Scientist: The target is a TfoX N-terminal domain-containing protein from the Parcubacteria group: MSTSAEYTDYVLDQLSSLGVIHTSKMFGGVLLIIYGTQLGVIIEDILYFKVTAPELQTKLQTQGSQQFTYTRKDKEEPVVIKNWWSVPEEILEDRDKVVDLANITLGREDL

The starting antibody Fv, with its heavy chain (HC) and light chain (LC) each numbered sequentially, is: VH: EVQLQQSGPELVKPGASVKVSCKASGYDITNYDIYWVKQNHGESLEWIAYIITVFEVAFYNQKFQGKATVTLDKSSSTAFMHLNSLTSEDSAVYYCARGKDSFEFWGQGTLVTVSA VL: QAVVTQESALTTSPGETVTLTCRSSTGALDEGKPMNWVQEKPDHLFSGLIGVGNKRSPGVPARFSGSLTGDKAVLTITGAQTEDEAIYFCALYLNNNLVFGGGTKLTVL

Structure prediction before any mutation:
């Protein structure tokens, strides 16, 4: 599966007030880097943020966020990437909300 | 308890290579990135590279492009930095640090001495 | 090349307020740019003090605070103590690189 250029451009536009975002292609996705810090990753047209604070993880889960998972064909169980949480569509489509969330995950603001 | 344990000192000749290890314990190494820093003789610090551990993607200071290669072995929770074609200017103490917000935890440093 | 400039040395006394500065050669700093203050104590003992958003690392005393003013990042020690004698480095992300300042040696007499 791939990440579309249209989706990537949309995400970058929604996040543009954060500053200069650098993209880096990787196997299966697109990394978003801001000032040398991971901002997020786009995999299969889903934006994920790195969320380490348990309180924020819980809040996002109640808003429909899910941890990034993938399935290996040679294994029976999905692999869960614990600290990477999808940005809910209703947050992503609201420029103010997605920027506020990004600033919290970047450690610029408190929850 | 979070620890970053680095490999011991290296004494090598010009033109040789070294591989410095940084073993993480007390946390899942894939949860935080690892930064590599050079401390020069005059106590100045230079950033060499960082590796996004969960994706194993490395980013380099342009000055160290071609000199340093950073890698990760997830199964041993160990990050590595390889320095090639060593000269006396590479003699320094090298650190790994767990980064993102505040560089809270550092390894103890690895002294590399390049001597004819 | 981007350069980060710090005072080479400062002297203070116990109980005094001292400020350490960190300036970018490329000018303006804003709260969106990551900045870090790192303390080096004798025998290469490094620990992070202040990080993104001028937040203290866990366990760092409240007398340490970070701020931004114009083109400077500032570390303030309010009520310095003898144990604060150390070398203090700032690090700024400039031109796709993390750049350390030269370090400020703080002496507390």

Colleague: All structures and binding outcomes here come from computational prediction, not measurement.

Scientist: The first round is HC N31D, in CDR-H1. The asparagine hydrogen-bonds to target N83 and, through its backbone, to K50. What happens?

Colleague: Predicted affinity rises, making this the incumbent. Those bonds give way to a salt bridge with target K82, which HC D28 also reaches. Charge pairing may help in this background.

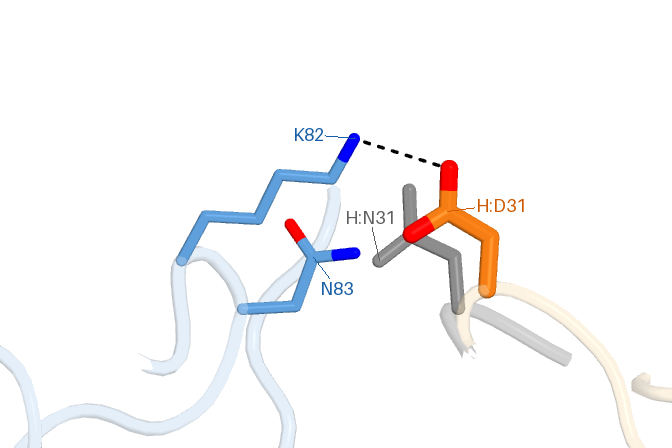
HC N31D is shown near target K82 and N83, with the old side chain gray, the new one orange and target residues blue. Dashes in these pictures mark polar contacts in a single prediction; only those that persist from model to model count as bonds in the text.

Scientist: Next come HC G99Y and LC G32L. The first glycine has no stable contact, and the second makes a backbone hydrogen bond to target R108.

Colleague: The pair is predicted to bind much more tightly, and both carry forward. The leucine keeps the bond and packs against R108, while the tyrosine grazes target T37. Added packing probably helps, though this round cannot divide the credit.

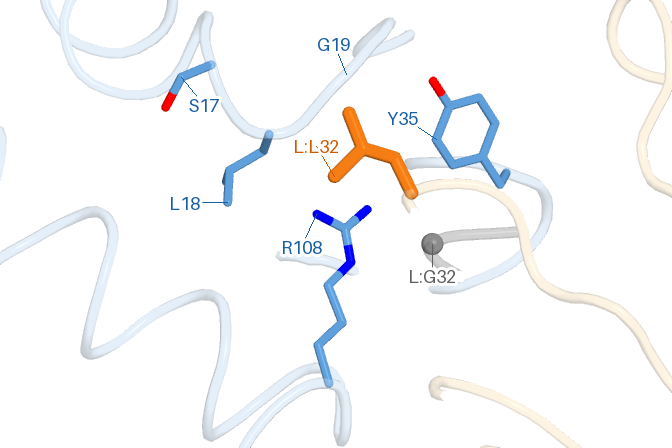
LC G32L is shown with target S17, L18, G19, Y35 and R108.

Scientist: What about reverting with HC D31N? The aspartate now bonds to target K50 and N83 as well as K82.

Colleague: Predicted affinity holds steady, so the aspartate stays. Asparagine keeps the hydrogen bonds, but both salt bridges to K82 vanish. They seem dispensable in this background.

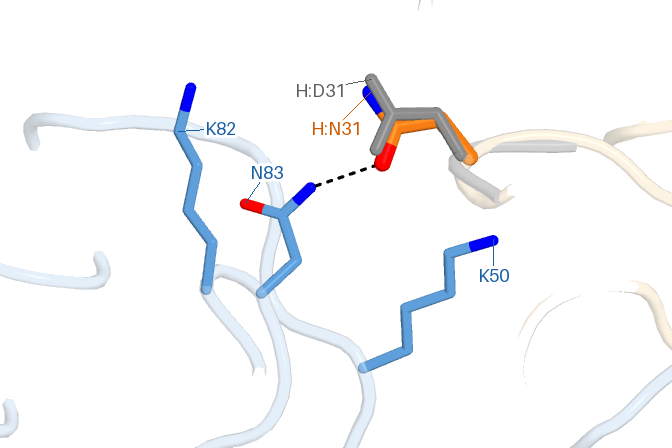
HC D31N is shown with target K50, K82 and N83.

Scientist: And LC Y93W, in CDR-L3, where tyrosine lies against target Y35 and G36?

Colleague: It is predicted to bind more tightly and becomes the incumbent. Tryptophan retains that packing and adds a hydrogen bond to the backbone of target Y35. Its broad ring and NH donor plausibly suit this loop.

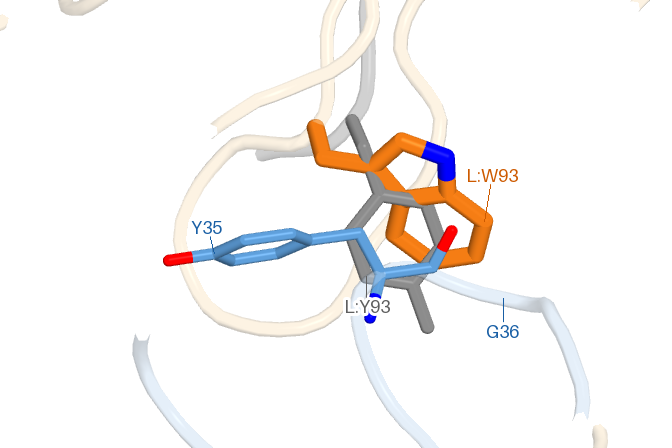
LC Y93W is shown with target Y35 and G36.

Scientist: HC D28S replaces an aspartate paired with target K82. How does it fare?

Colleague: Predicted binding is essentially unchanged, and the incumbent stands. Serine makes no lasting contact, again suggesting that this salt bridge adds little.

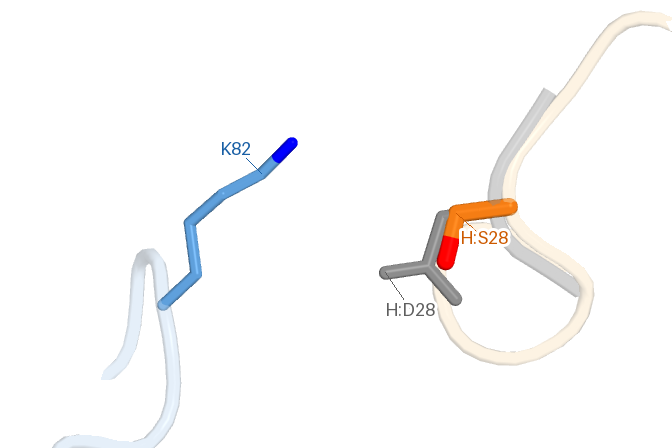
HC D28S is shown with target K82.

Scientist: Suppose HC D28S comes with LC L32F. The aspartate pairs with target K82, and the leucine packs against and bonds to R108.

Colleague: Predicted affinity falls sharply. Serine again loses its contact, and phenylalanine touches R108 without the backbone bond. Since D28S alone is neutral, phenylalanine is the likely cause, perhaps too bulky to let the backbone sit properly.

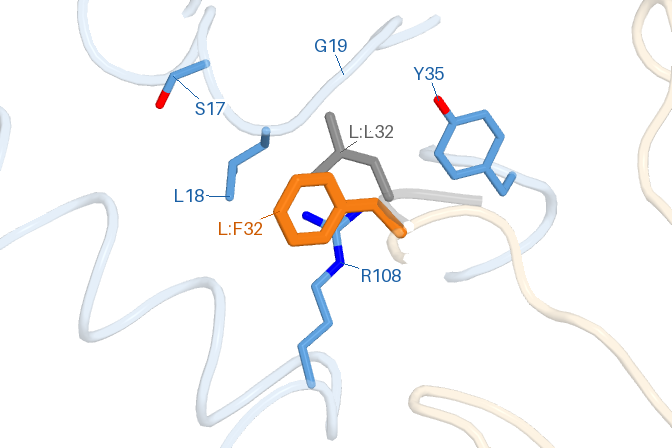
LC L32F is shown with target S17, L18, G19, Y35 and R108.

Scientist: In CDR-H2, HC F59 rests on target S24, L31 and I33. What does F59L do?

Colleague: That design is predicted to bind more weakly. Leucine reaches only I33, and neighboring HC I52, F55 and V57 lose packing too. The larger ring appears to hold this hydrophobic cluster together across the target's strands.

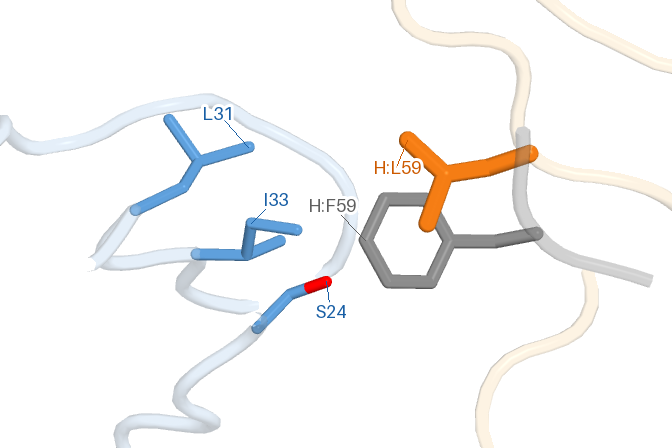
HC F59L is shown with target S24, L31 and I33.

Scientist: Now take HC Y35F with HC Y50K. HC Y35 hydrogen-bonds to the backbone of target G36, and HC Y50 packs against that glycine.

Colleague: There is a large fall in predicted affinity. Phenylalanine, lacking the hydroxyl, loses contact. Lysine bonds to the G36 backbone, but the ring packing is gone, as is the hydrogen bond from LC W93. Either substitution could be responsible.

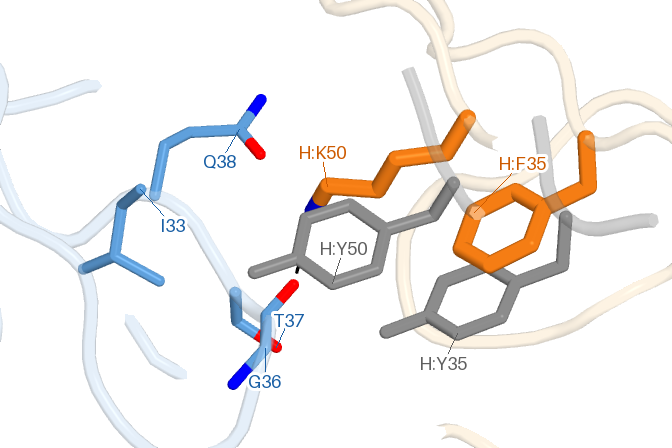
HC Y50K and HC Y35F are shown with target I33, G36, T37 and Q38.

Scientist: What about HC Y99N, in CDR-H3? The tyrosine only brushes target T37.

Colleague: The model has it binding more weakly. Asparagine finds no stable partner, though losing so light a contact hardly explains the result.

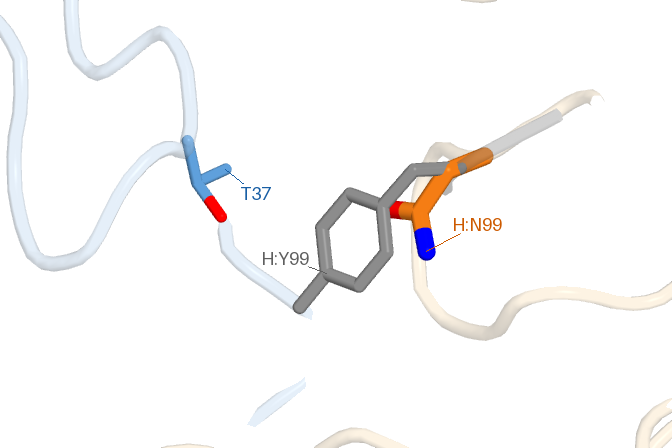
HC Y99N is shown with target T37.

Scientist: HC D31F puts a ring where aspartate pairs with target K82 and makes a backbone bond to K50. The result?

Colleague: Predicted affinity stays level, so the aspartate remains. The backbone bond survives and phenylalanine packs against K82, although both salt bridges go. The position seems tolerant, perhaps because its bond to K50 needs no particular side chain.

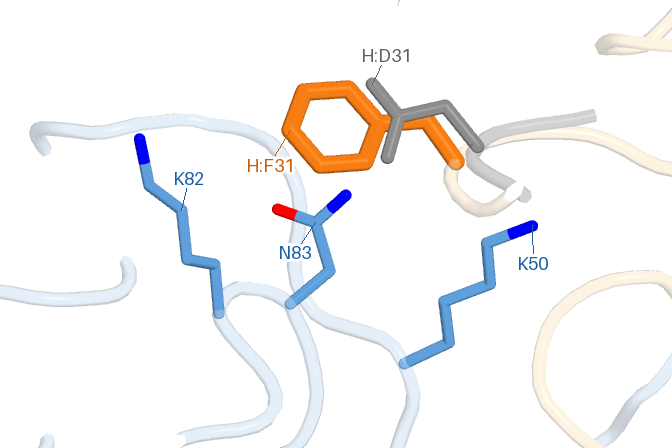
HC D31F is shown with target K50, K82 and N83.

Scientist: And LC L32V, replacing the leucine that packs against and bonds to target R108?

Colleague: Affinity is predicted to fall. Valine keeps both interactions and also touches target Y35, while HC I52 slips off target I33. The local contacts offer no clear reason, but leucine's shape may simply fit better.

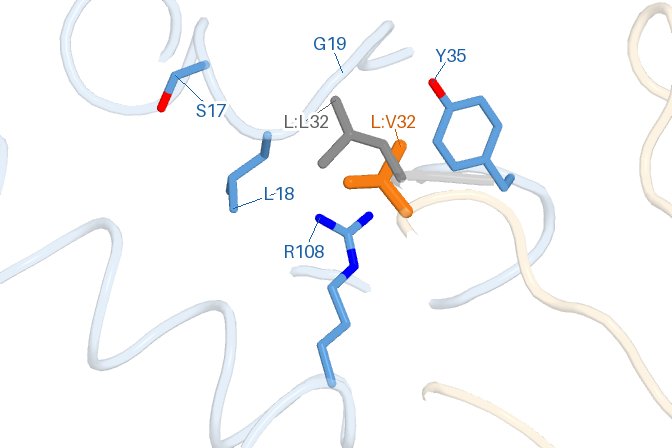
LC L32V is shown with target S17, L18, G19, Y35 and R108.

Scientist: In CDR-L2, LC K55 forms a salt bridge with target D110 and a hydrogen bond to the G107 backbone. What of K55N?

Colleague: It is predicted to bind more weakly. Asparagine preserves the hydrogen bond but loses the salt bridge, so positive charge probably matters at the target's acidic tail.

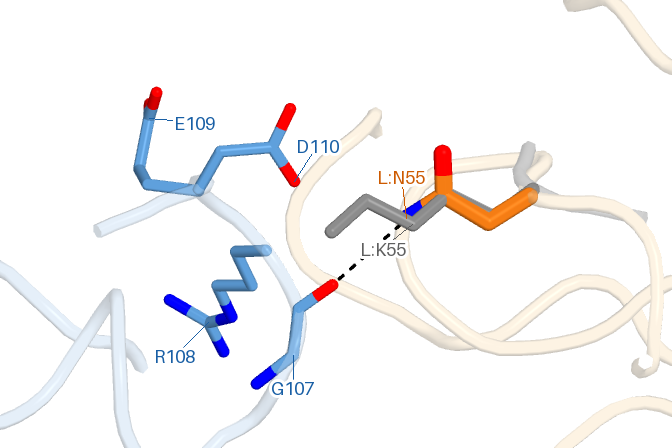
LC K55N is shown with target G107, R108, E109 and D110.

Scientist: And LC K55M, at that same lysine bonded to G107 and D110?

Colleague: Predicted affinity falls steeply. Methionine has similar length but makes neither bond, only skimming both residues. Comparison with asparagine suggests that the charge and the hydrogen bond each contribute.

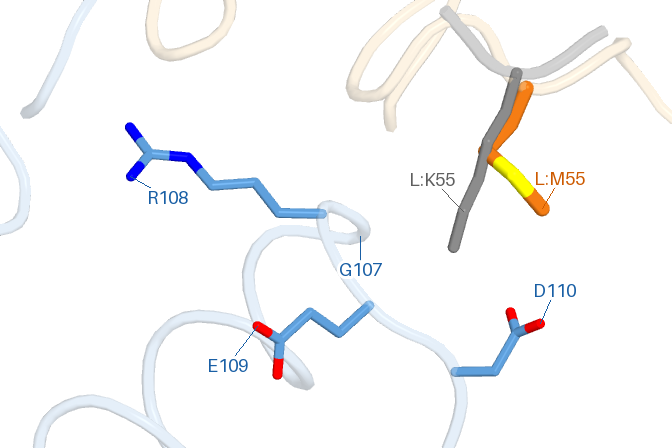
LC K55M is shown with target G107, R108, E109 and D110.

Scientist: Consider HC D33S with HC F55K. The aspartate hydrogen-bonds to target Q38, and the phenylalanine covers M26, L31, V41 and W84.

Colleague: Together they are predicted to bind far more weakly. Serine bonds to the target's G36 backbone instead. Lysine reaches the K25 backbone but keeps only M26 from that patch, and HC F59 loses packing. Charge probably suits this greasy surface poorly, though the serine may share the blame.

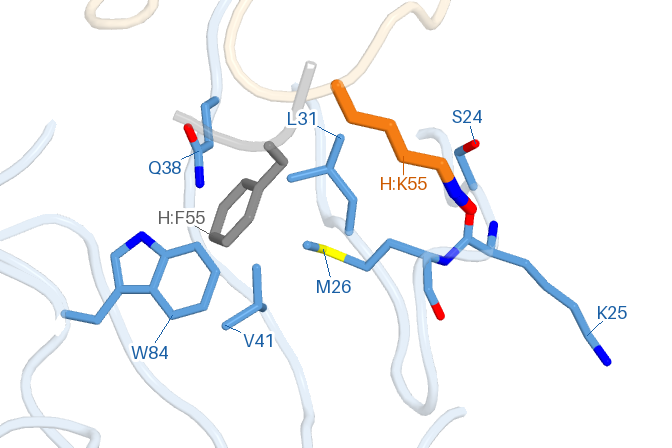
HC F55K is shown with target S24, K25, M26, L31, Q38, V41 and W84.

Scientist: What about HC F55P with HC D101K? The phenylalanine covers that same patch, and the aspartate grazes target L106 and G107.

Colleague: Predicted affinity rises, and both join the incumbent. Proline still packs on M26, L31 and W84, and lysine rests against G107. HC V54 gains a backbone bond to target Q38, while HC D33 trades Q38 for a salt bridge with target K50. Proline may reshape the loop, or lysine may complement the acidic tail, but neither is tested alone.

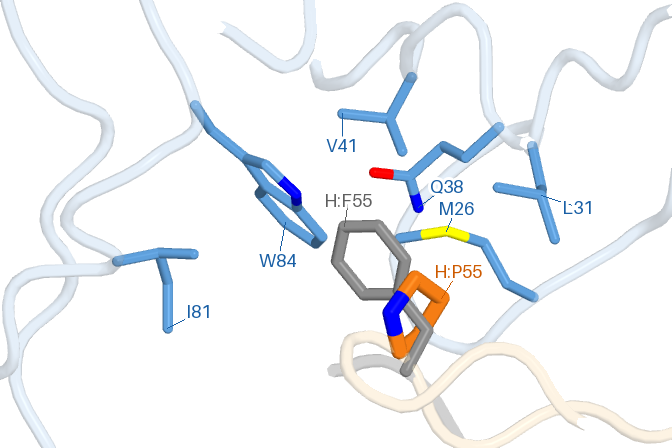
HC F55P is shown with target M26, L31, Q38, V41, I81 and W84.

Scientist: Then HC P55V with HC Y99A? The proline sits on target M26, L31 and W84, and the tyrosine lightly touches G36 and T37.

Colleague: Predicted binding is about the same, leaving the incumbent in place. Valine keeps the patch, alanine makes no stable contact, and the bond from HC V54 to Q38 disappears. Unless opposing effects cancel, neither proline nor tyrosine is essential here.

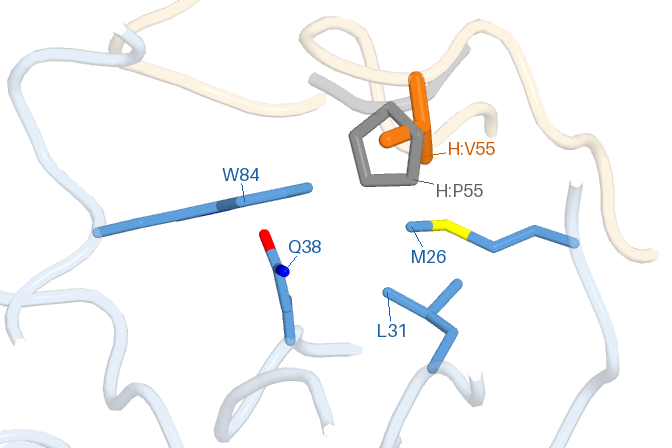
HC P55V is shown with target M26, L31, Q38 and W84.

Scientist: Which design is best overall?

Colleague: The incumbent carrying HC N31D, F55P, G99Y and D101K with LC G32L and Y93W. It is predicted to bind much more tightly than the start, with a confidently modelled interface. Its sequence is: VH: EVQLQQSGPELVKPGASVKVSCKASGYDITDYDIYWVKQNHGESLEWIAYIITVPEVAFYNQKFQGKATVTLDKSSSTAFMHLNSLTSEDSAVYYCARYKKSFEFWGQGTLVTVSA VL: QAVVTQESALTTSPGETVTLTCRSSTGALDELKPMNWVQEKPDHLFSGLIGVGNKRSPGVPARFSGSLTGDKAVLTITGAQTEDEAIYFCALWLNNNLVFGGGTKLTVL

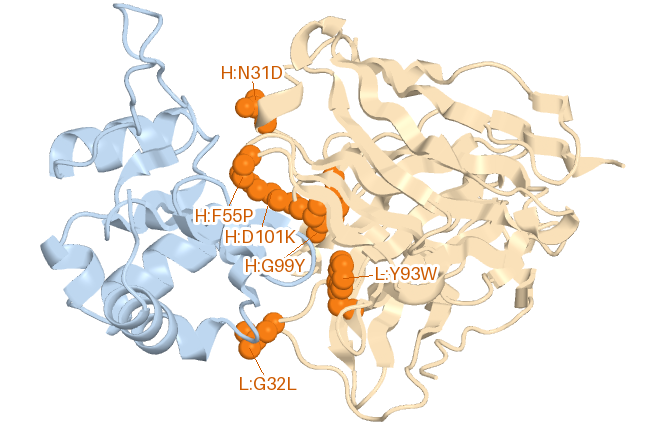
The final complex is shown with the target pale blue, the binder pale orange and side chains that differ from the start as orange spheres.

Scientist: So what does this target want from a binder?

Colleague: The predictions favor nonpolar cover on the target's strands: phenylalanine at HC 59 over S24, L31 and I33, and a residue such as proline or valine at HC 55 over M26, L31 and W84. Around target Y35 and G36, they favor tryptophan at LC 93 and keeping the tyrosine pair at HC 35 and 50. The target's tail is best met by leucine at LC 32 against R108 and lysine at LC 55 bonding to G107 and D110. HC 28 and 31, beside target K82, look more forgiving.

They disfavor an uncharged residue at LC 55, valine or phenylalanine at LC 32, leucine at HC 59, asparagine at HC 99 and, less certainly, lysine on the hydrophobic patch.